# Nanobody Substitutions at the Surface of Signal Recognition Particle 19 kDa Protein

The target is the signal recognition particle 19 kDa protein from *Methanobrevibacter*; the sequence shown may be one domain of it.

Target sequence: MKDVMIWPIYLDAEKSLNEGRKISKEYAILEPRIKEIVKATQRLKYKYYAEEDKAYPGEWYNKSGRIIITSDDSKKEILINLSNTIKQMRKNKKNNRHNKKDKKARKRR

Starting nanobody, the first baseline, numbered sequentially along the chain: QVQLVESGGGLVQAGGSLRLSCAASGFDGKYNWIYWYRQAPGKEREWVAAILPSRGVTEYADSVKGRFTISRDNAKNTVYLQMNSLKPEDTAVYYCYVDYGGDYWGQGTQVTVSA

Modelled complex:
Amino acid sequence: MKDVMIWPIYLDAEKSLNEGRKISKEYAILEPRIKEIVKATQRLKYKYYAEEDKAYPGEWYNKSGRIIITSDDSKKEILINLSNTIKQMRKNKKNNRHNKKDKKARKRR
Amino acid sequence: QVQLVESGGGLVQAGGSLRLSCAASGFDGKYNWIYWYRQAPGKEREWVAAILPSRGVTEYADSVKGRFTISRDNAKNTVYLQMNSLKPEDTAVYYCYVDYGGDYWGQGTQVTVSA
């Protein structure tokens, strides 16, 4: 098992590979936030700790935070799992508003 | 082409079991959350279970917890739904679903549970 350091910029669709993105744009997400990454990490049952006050080198003014994951999964696999889980969490948040409407309609039936 | 194909549905007596399969093609399903939904006649489609195959992490609707098990075989790019202790209210068309840059649904497989 290895400790894998992960910065939010690694997942960022608005950053180039030279700027820090570590996955293709197909998997990347807009404005990844440390709290989303922590929540996705928990859902994926990774062993981890987070340091929310750290800034990525080259973005010293932006304390984006970072997460350290301990796993046998490769860094690329971890990043893809996190990104796809965040995408689904964002979609579920939107669907929860829709599902509340559906449950309300079902009760009236 | 992204495709999901369900199979394994049929007619079964209450208390029985069935195993559904969802074969994915045109993409690597290992890294995508894959879902089972069901739709009974006259009702809205409802979520049943979910898995992220790469991690084997699973989630279940309350109505099926303890009776249904979602699993995967990554070598076959396939997800399964083992349905035990089936009840007549489980009667529905079962669909698998993935969000892969868009919504992709299988054609569905009918499960009918007789009293």

Structures and binding effects in this document are all computed; none has been measured.

## Trial 1: V57S

The first substitution replaces valine with serine at position 57 of the binder, in CDR2. It comes out far behind the baseline in the prediction. V57 lies against the target's L44 and K45, giving the loop a small greasy contact. With S57, the model no longer settles on a dependable placement for the nanobody. Serine is smaller and polar, so it probably offers L44 too little hydrophobic surface. The baseline keeps V57.

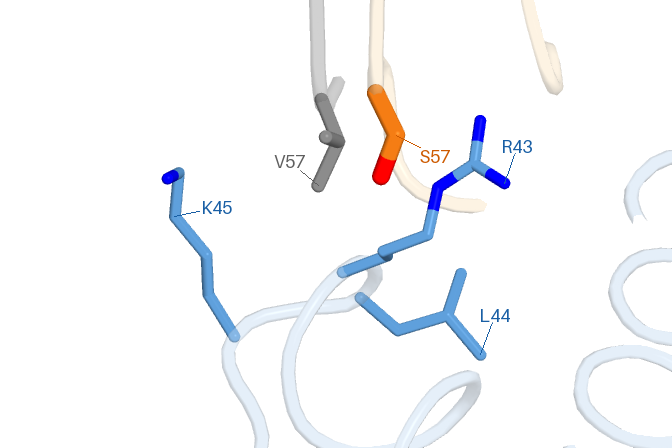
Close-up of V57S, with the old side chain in gray, the new one in orange and the target's R43, L44 and K45 in blue. In every panel, a dashed line is a polar contact in that particular model; some don't hold up in repeat predictions, and the text doesn't count them.

## Trial 2: W33Q

Here the tryptophan at position 33, in CDR1, becomes glutamine. The substitution is expected to reduce affinity severely. In the baseline, W33 hydrogen-bonds to the target's T85 and packs against T85 and Q88. The Q33 variant yields no trustworthy binding arrangement. Glutamine can still form hydrogen bonds, but it has no aromatic ring, and the loss of that broad surface is a likely reason. W33 stays.

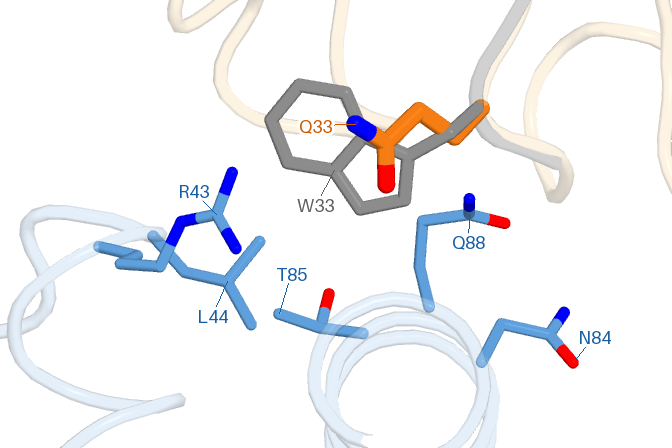
Close-up of W33Q, the variant laid onto the earlier design's pose, with the target's R43, L44, N84, T85 and Q88.

## Trial 3: L52F

Leucine 52, in CDR2, is exchanged for phenylalanine. This one comes out ahead in the prediction, and F52 enters the baseline. Both side chains touch the same target residues, L44 and N81. Around them, the binder's W33 gains contact with L44 and D99 gains a hydrogen bond to Q88, while Y31 loses its contact with I80 and S54 its hydrogen bond to N81. The larger, aromatic side chain may simply cover L44 better, though the mixed changes nearby leave that uncertain.

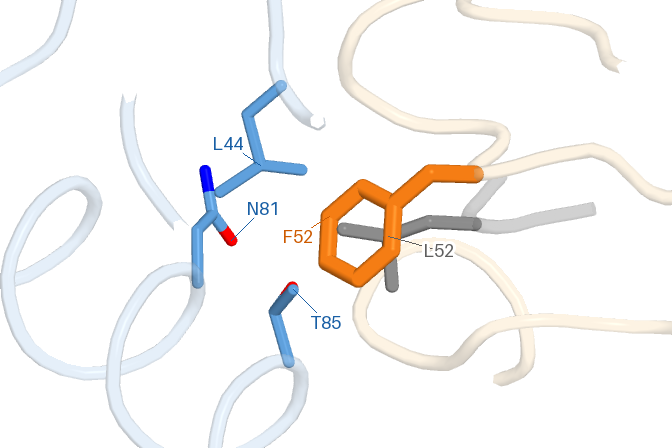
Close-up of L52F with the target's L44, N81 and T85.

## Trial 4: W33Y

Position 33 is revisited, with tyrosine in place of tryptophan. Predicted affinity falls sharply. W33 now packs against the target's R43, L44, T85 and Q88, and hydrogen-bonds to T85. For Y33, the model finds no arrangement it can stand behind. Tyrosine is aromatic and polar too, but smaller, which suggests that the full size of tryptophan matters here. The baseline retains W33.

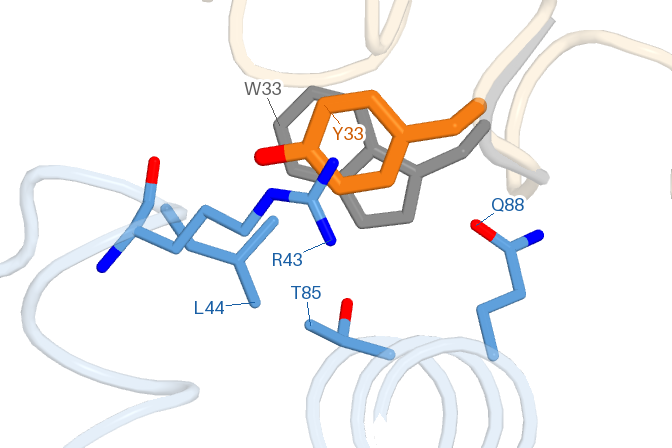
Close-up of W33Y with the target's R43, L44, T85 and Q88.

## Trial 5: Y31P

Tyrosine 31, in CDR1, gives way to proline. The variant lands far behind the baseline in the prediction. Y31's side chain hydrogen-bonds to the target's E77, while its backbone makes a separate hydrogen bond to N84. With P31, the predicted interface becomes unreliable as a whole. Proline's side chain cannot form a hydrogen bond, so the link to E77 has no replacement. Y31 is retained.

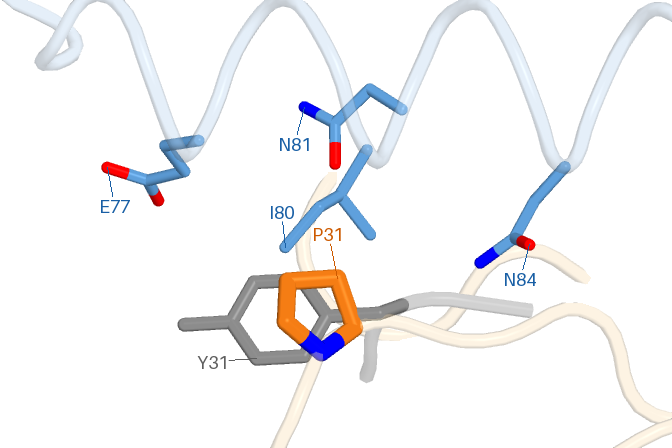
Close-up of Y31P with the target's E77, I80, N81 and N84.

## Trial 6: V57I

At position 57, valine is now swapped for isoleucine, a slightly larger hydrophobic residue. It is expected to reduce affinity, though less drastically than serine did at this site. I57 keeps the same partners as V57, the target's L44 and K45, and no other contact is seen to change. The contacts therefore don't explain the drop. V57 remains in the baseline.

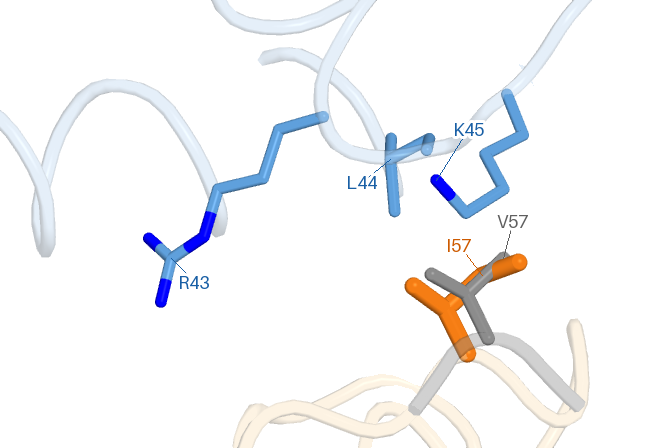
Close-up of V57I with the target's R43, L44 and K45.

## Trial 7: V57D

The same valine is replaced by aspartate. The prediction puts this variant far behind. V57's packing against the target's L44 and K45 gives way to a model without a credible pose. Aspartate's negative charge might have been thought to suit K45, but a charged group is a poor match for the greasy side chain of L44, and that probably weighs more. The baseline is unchanged.

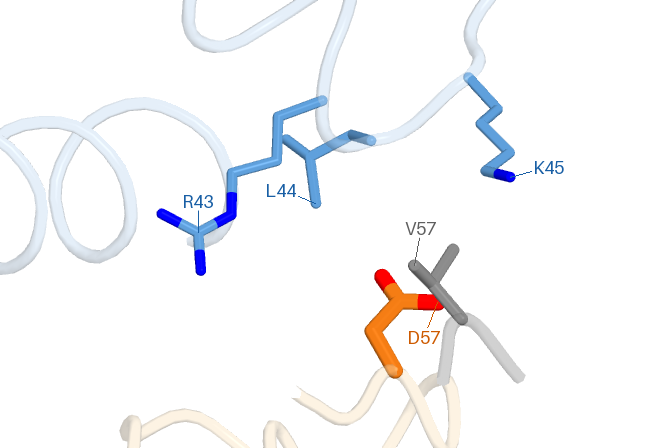
Close-up of V57D with the target's R43, L44 and K45.

## Trial 8: D99Y

Aspartate 99, in CDR3, becomes tyrosine. The substitution is expected to enhance affinity, and Y99 joins F52 in the baseline. D99 makes a salt bridge with the target's K91, along with a hydrogen bond and packing to Q88. Y99 gives up both polar links and instead packs across K87, Q88 and K91. Elsewhere, the binder's Y31 regains contact with I80, Y35 trades its hydrogen bond to Q88 for one to R43, and Y97 loses its hydrogen bond to K91. A broad aromatic surface appears to be worth more here than a single charge pair.

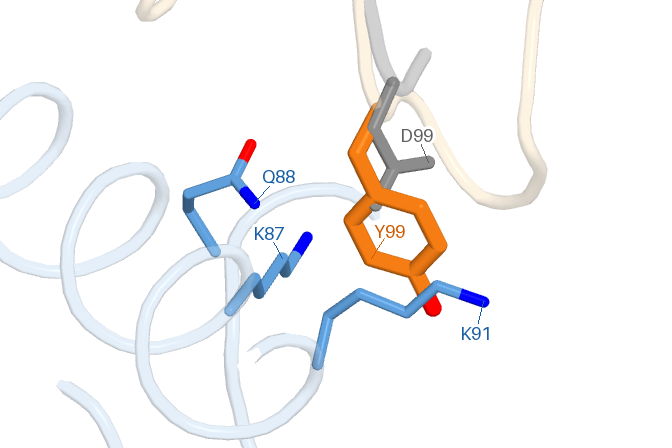
Close-up of D99Y with the target's K87, Q88 and K91.

## Trial 9: V57M

Methionine takes the place of V57. Despite its hydrophobic character, it comes out far behind in the prediction. M57 still lies against the target's L44 and K45, so the direct contacts survive. What disappears is a neighboring one: the binder's R55 no longer hydrogen-bonds to the backbone of K45. The longer side chain may disturb that neighbor, but one lost bond hardly accounts for so large a drop. V57 stays.

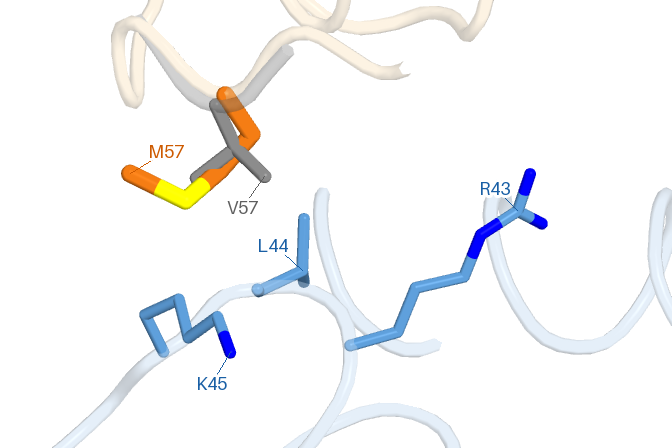
Close-up of V57M with the target's R43, L44 and K45.

## Trial 10: R55Y

Arginine 55, in CDR2, is replaced by tyrosine. A large loss of affinity is predicted. R55 is a busy residue: its side chain hydrogen-bonds to the backbone of the target's L44 and K45, packs against Y46 and forms a salt bridge with D73. The Y55 variant has no convincing pose. Tyrosine carries no positive charge, so it cannot replace the salt bridge to D73, a likely part of the loss. R55 is kept.

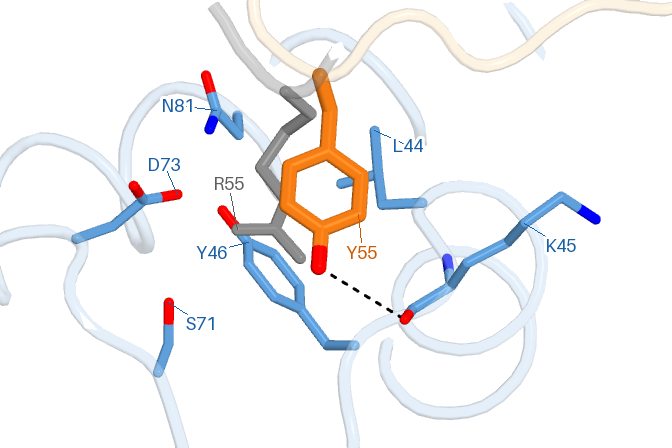
Close-up of R55Y with the target's L44, K45, Y46, S71, D73 and N81.

## Trial 11: Y31E

Glutamate is placed at position 31. The variant falls far behind the baseline in the prediction. Y31 hydrogen-bonds to the target's E77, packs against I80 and reaches N84 through its backbone. With E31, the model cannot place the binder with any certainty. Setting one negative charge beside another, the target's E77, probably creates repulsion. The baseline keeps its tyrosine.

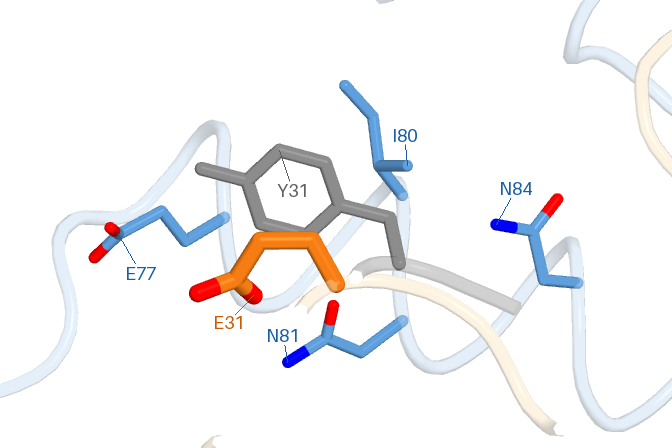
Close-up of Y31E with the target's E77, I80, N81 and N84.

## Trial 12: E59K

Glutamate 59, at the far end of CDR2, is changed to lysine, reversing its charge. Affinity is expected to drop heavily. E59 forms a salt bridge with the target's R43. K59 keeps only a faint touch on R43 and L44, and the nanobody shifts to a different pose. Two positive charges facing each other would be expected to repel, which fits the lost contact. E59 remains.

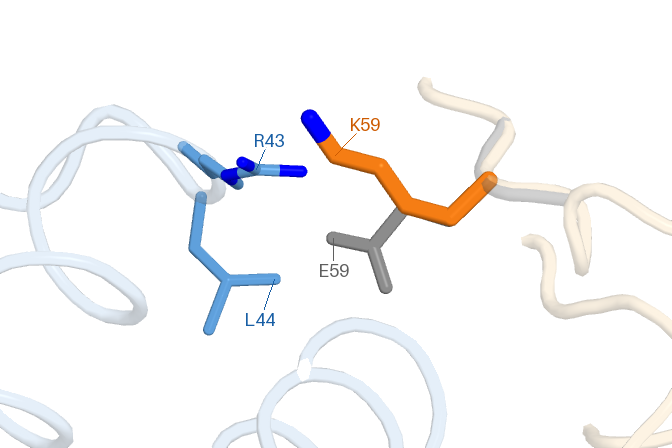
Close-up of E59K, the old binder laid onto the new pose, with the target's R43 and L44.

## Trial 13: Y31R

Position 31 now receives arginine. The prediction places it level with the baseline, so Y31 is not replaced. R31 exchanges tyrosine's hydrogen bond to the target's E77 for a salt bridge with the same residue. It also packs against E77 and I80 and preserves the backbone hydrogen bond to N84, while the binder's N32 gains contact with N84. A positive charge suits acidic E77, which may be why arginine is tolerated.

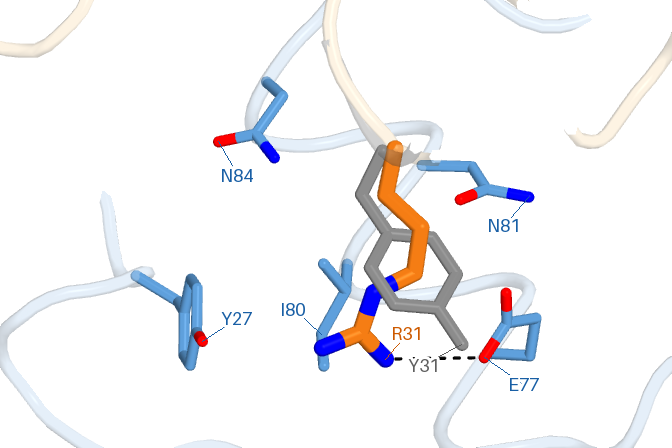
Close-up of Y31R with the target's Y27, E77, I80, N81 and N84.

## Trial 14: Y99Q

The tyrosine at position 99 is exchanged for glutamine. This comes out behind in the prediction. Y99 packs firmly against the target's K87, Q88 and K91; Q99 stays near the same three residues but makes only loose contact. Without an aromatic ring, glutamine probably covers too little of this surface. Y99 holds its place.

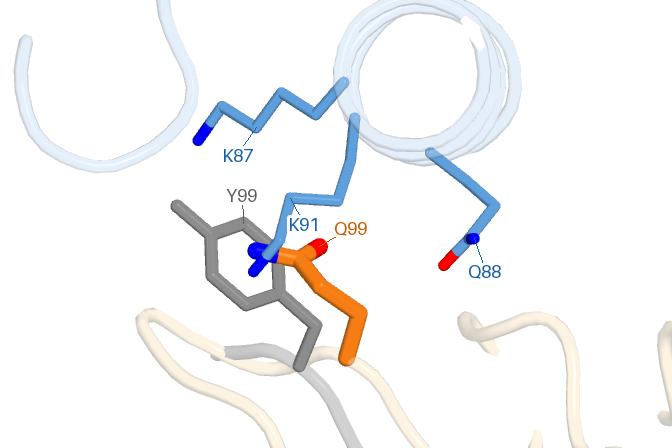
Close-up of Y99Q with the target's K87, Q88 and K91.

## Trial 15: Y31D

Aspartate is tried at position 31. The expected effect is a severe loss of affinity. The tyrosine's contacts with the target's E77, I80 and N84 are replaced by a model with no reliable interface. Aspartate, like glutamate, brings a negative charge toward E77, and repulsion is again the likely problem. The baseline stands.

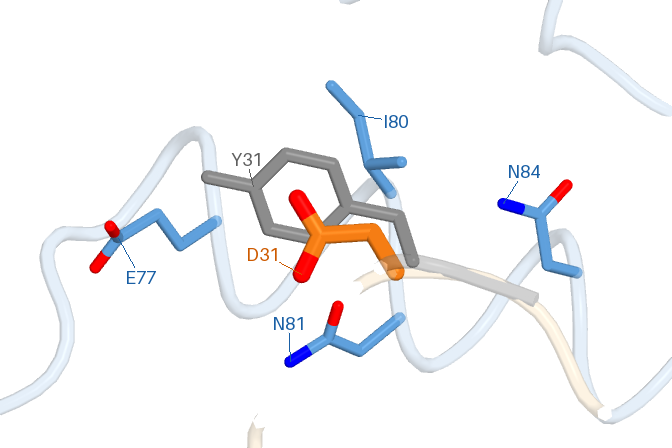
Close-up of Y31D with the target's E77, I80, N81 and N84.

## Trial 16: Y99S

Serine replaces Y99. The variant is predicted to bind less well than the baseline. It does not lack polar contacts: S99 hydrogen-bonds to the target's K91 and, through its backbone, to Q88, and the binder's Y35 gains a hydrogen bond to Q88. What has gone is the packing against K87, Q88 and K91. These new hydrogen bonds seemingly do not make up for the missing aromatic surface. Y99 is retained.

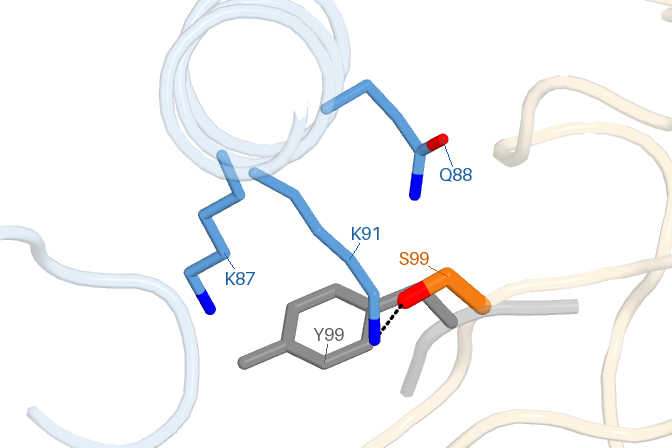
Close-up of Y99S with the target's K87, Q88 and K91.

## Trial 17: Y99F

Phenylalanine is placed at position 99, which amounts to removing tyrosine's hydroxyl. Predicted affinity is essentially unchanged, and the baseline keeps Y99. F99 packs against the same target residues, K87, Q88 and K91. The ring, rather than the hydroxyl, therefore seems to do the work.

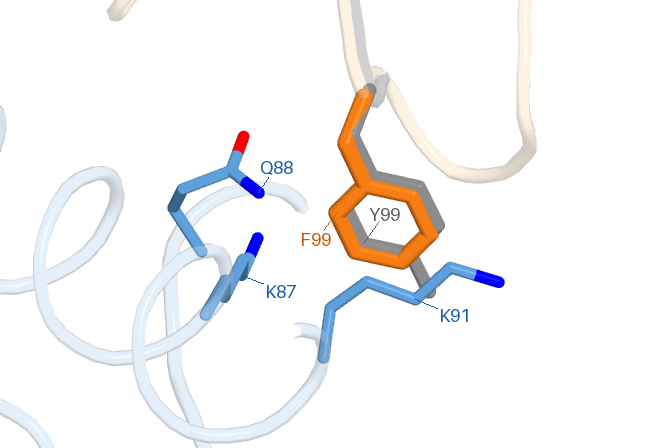
Close-up of Y99F with the target's K87, Q88 and K91.

## Trial 18: Y35F

Tyrosine 35, in CDR1, likewise loses its hydroxyl by becoming phenylalanine. The two versions come out about even in the prediction, so Y35 stays. F35 still packs against the target's Q88 but gives up the hydrogen bond to R43. That bond appears to contribute little to the predicted affinity.

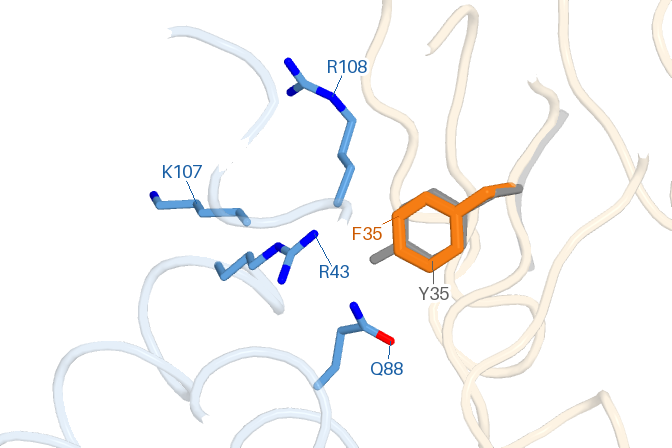
Close-up of Y35F with the target's R43, Q88, K107 and R108.

## Trial 19: S54Q

Serine 54, in CDR2, is swapped for glutamine. The substitution comes out ahead in the prediction, and Q54 is carried into the baseline. S54 only grazes the target's N81, whereas Q54 hydrogen-bonds to both N81 and D73. Glutamine's longer polar side chain probably lets it reach partners that serine cannot.

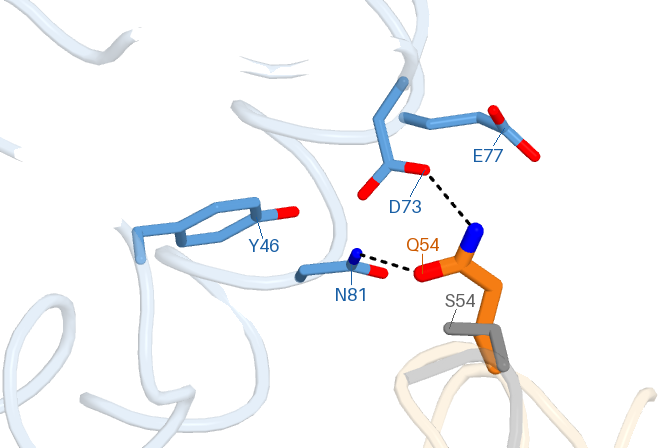
Close-up of S54Q with the target's Y46, D73, E77 and N81.

## The best design

The best design overall carries L52F/D99Y/S54Q, and its predicted affinity is far better than that of the starting nanobody.

Final nanobody sequence: QVQLVESGGGLVQAGGSLRLSCAASGFDGKYNWIYWYRQAPGKEREWVAAIFPQRGVTEYADSVKGRFTISRDNAKNTVYLQMNSLKPEDTAVYYCYVYYGGDYWGQGTQVTVSA

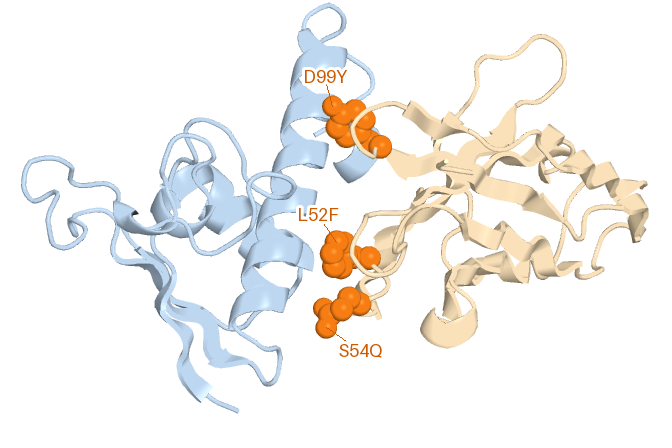
The whole final complex, with the target in pale blue, the binder in pale orange and the side chains that differ from the start as orange spheres.

## What this target wants from a binder

The predictions favor a binder that covers L44 with well-fitted hydrophobic groups. Position 33 calls for tryptophan, since neither glutamine nor the smaller tyrosine holds the interface together. Position 57 favors valine: serine and aspartate fail badly, but isoleucine and methionine also fall behind, so added bulk is no remedy. At position 52, phenylalanine is preferred to leucine, on the strength of a single comparison.

Along K87, Q88 and K91, position 99 favors an aromatic ring. Tyrosine and phenylalanine are about equal, while glutamine, serine and the original aspartate all trail tyrosine.

Charge needs matching elsewhere. Near E77, position 31 accepts tyrosine or arginine, while glutamate, aspartate and proline are best avoided. Position 55 favors arginine, which pairs with D73, and position 59 favors glutamate, which pairs with R43; the one replacement tried at each fares badly. At position 54, glutamine's reach to D73 and N81 is preferred to serine. Position 35 is more forgiving, since it does as well without its hydroxyl.

The broad lesson is to keep the large aromatic and charge-paired anchors, and to look for gains where a side chain makes weak contact or could cover more surface. A retained contact is no guarantee, though: the isoleucine and methionine variants at position 57 still touch L44 and K45, yet are predicted to bind less well.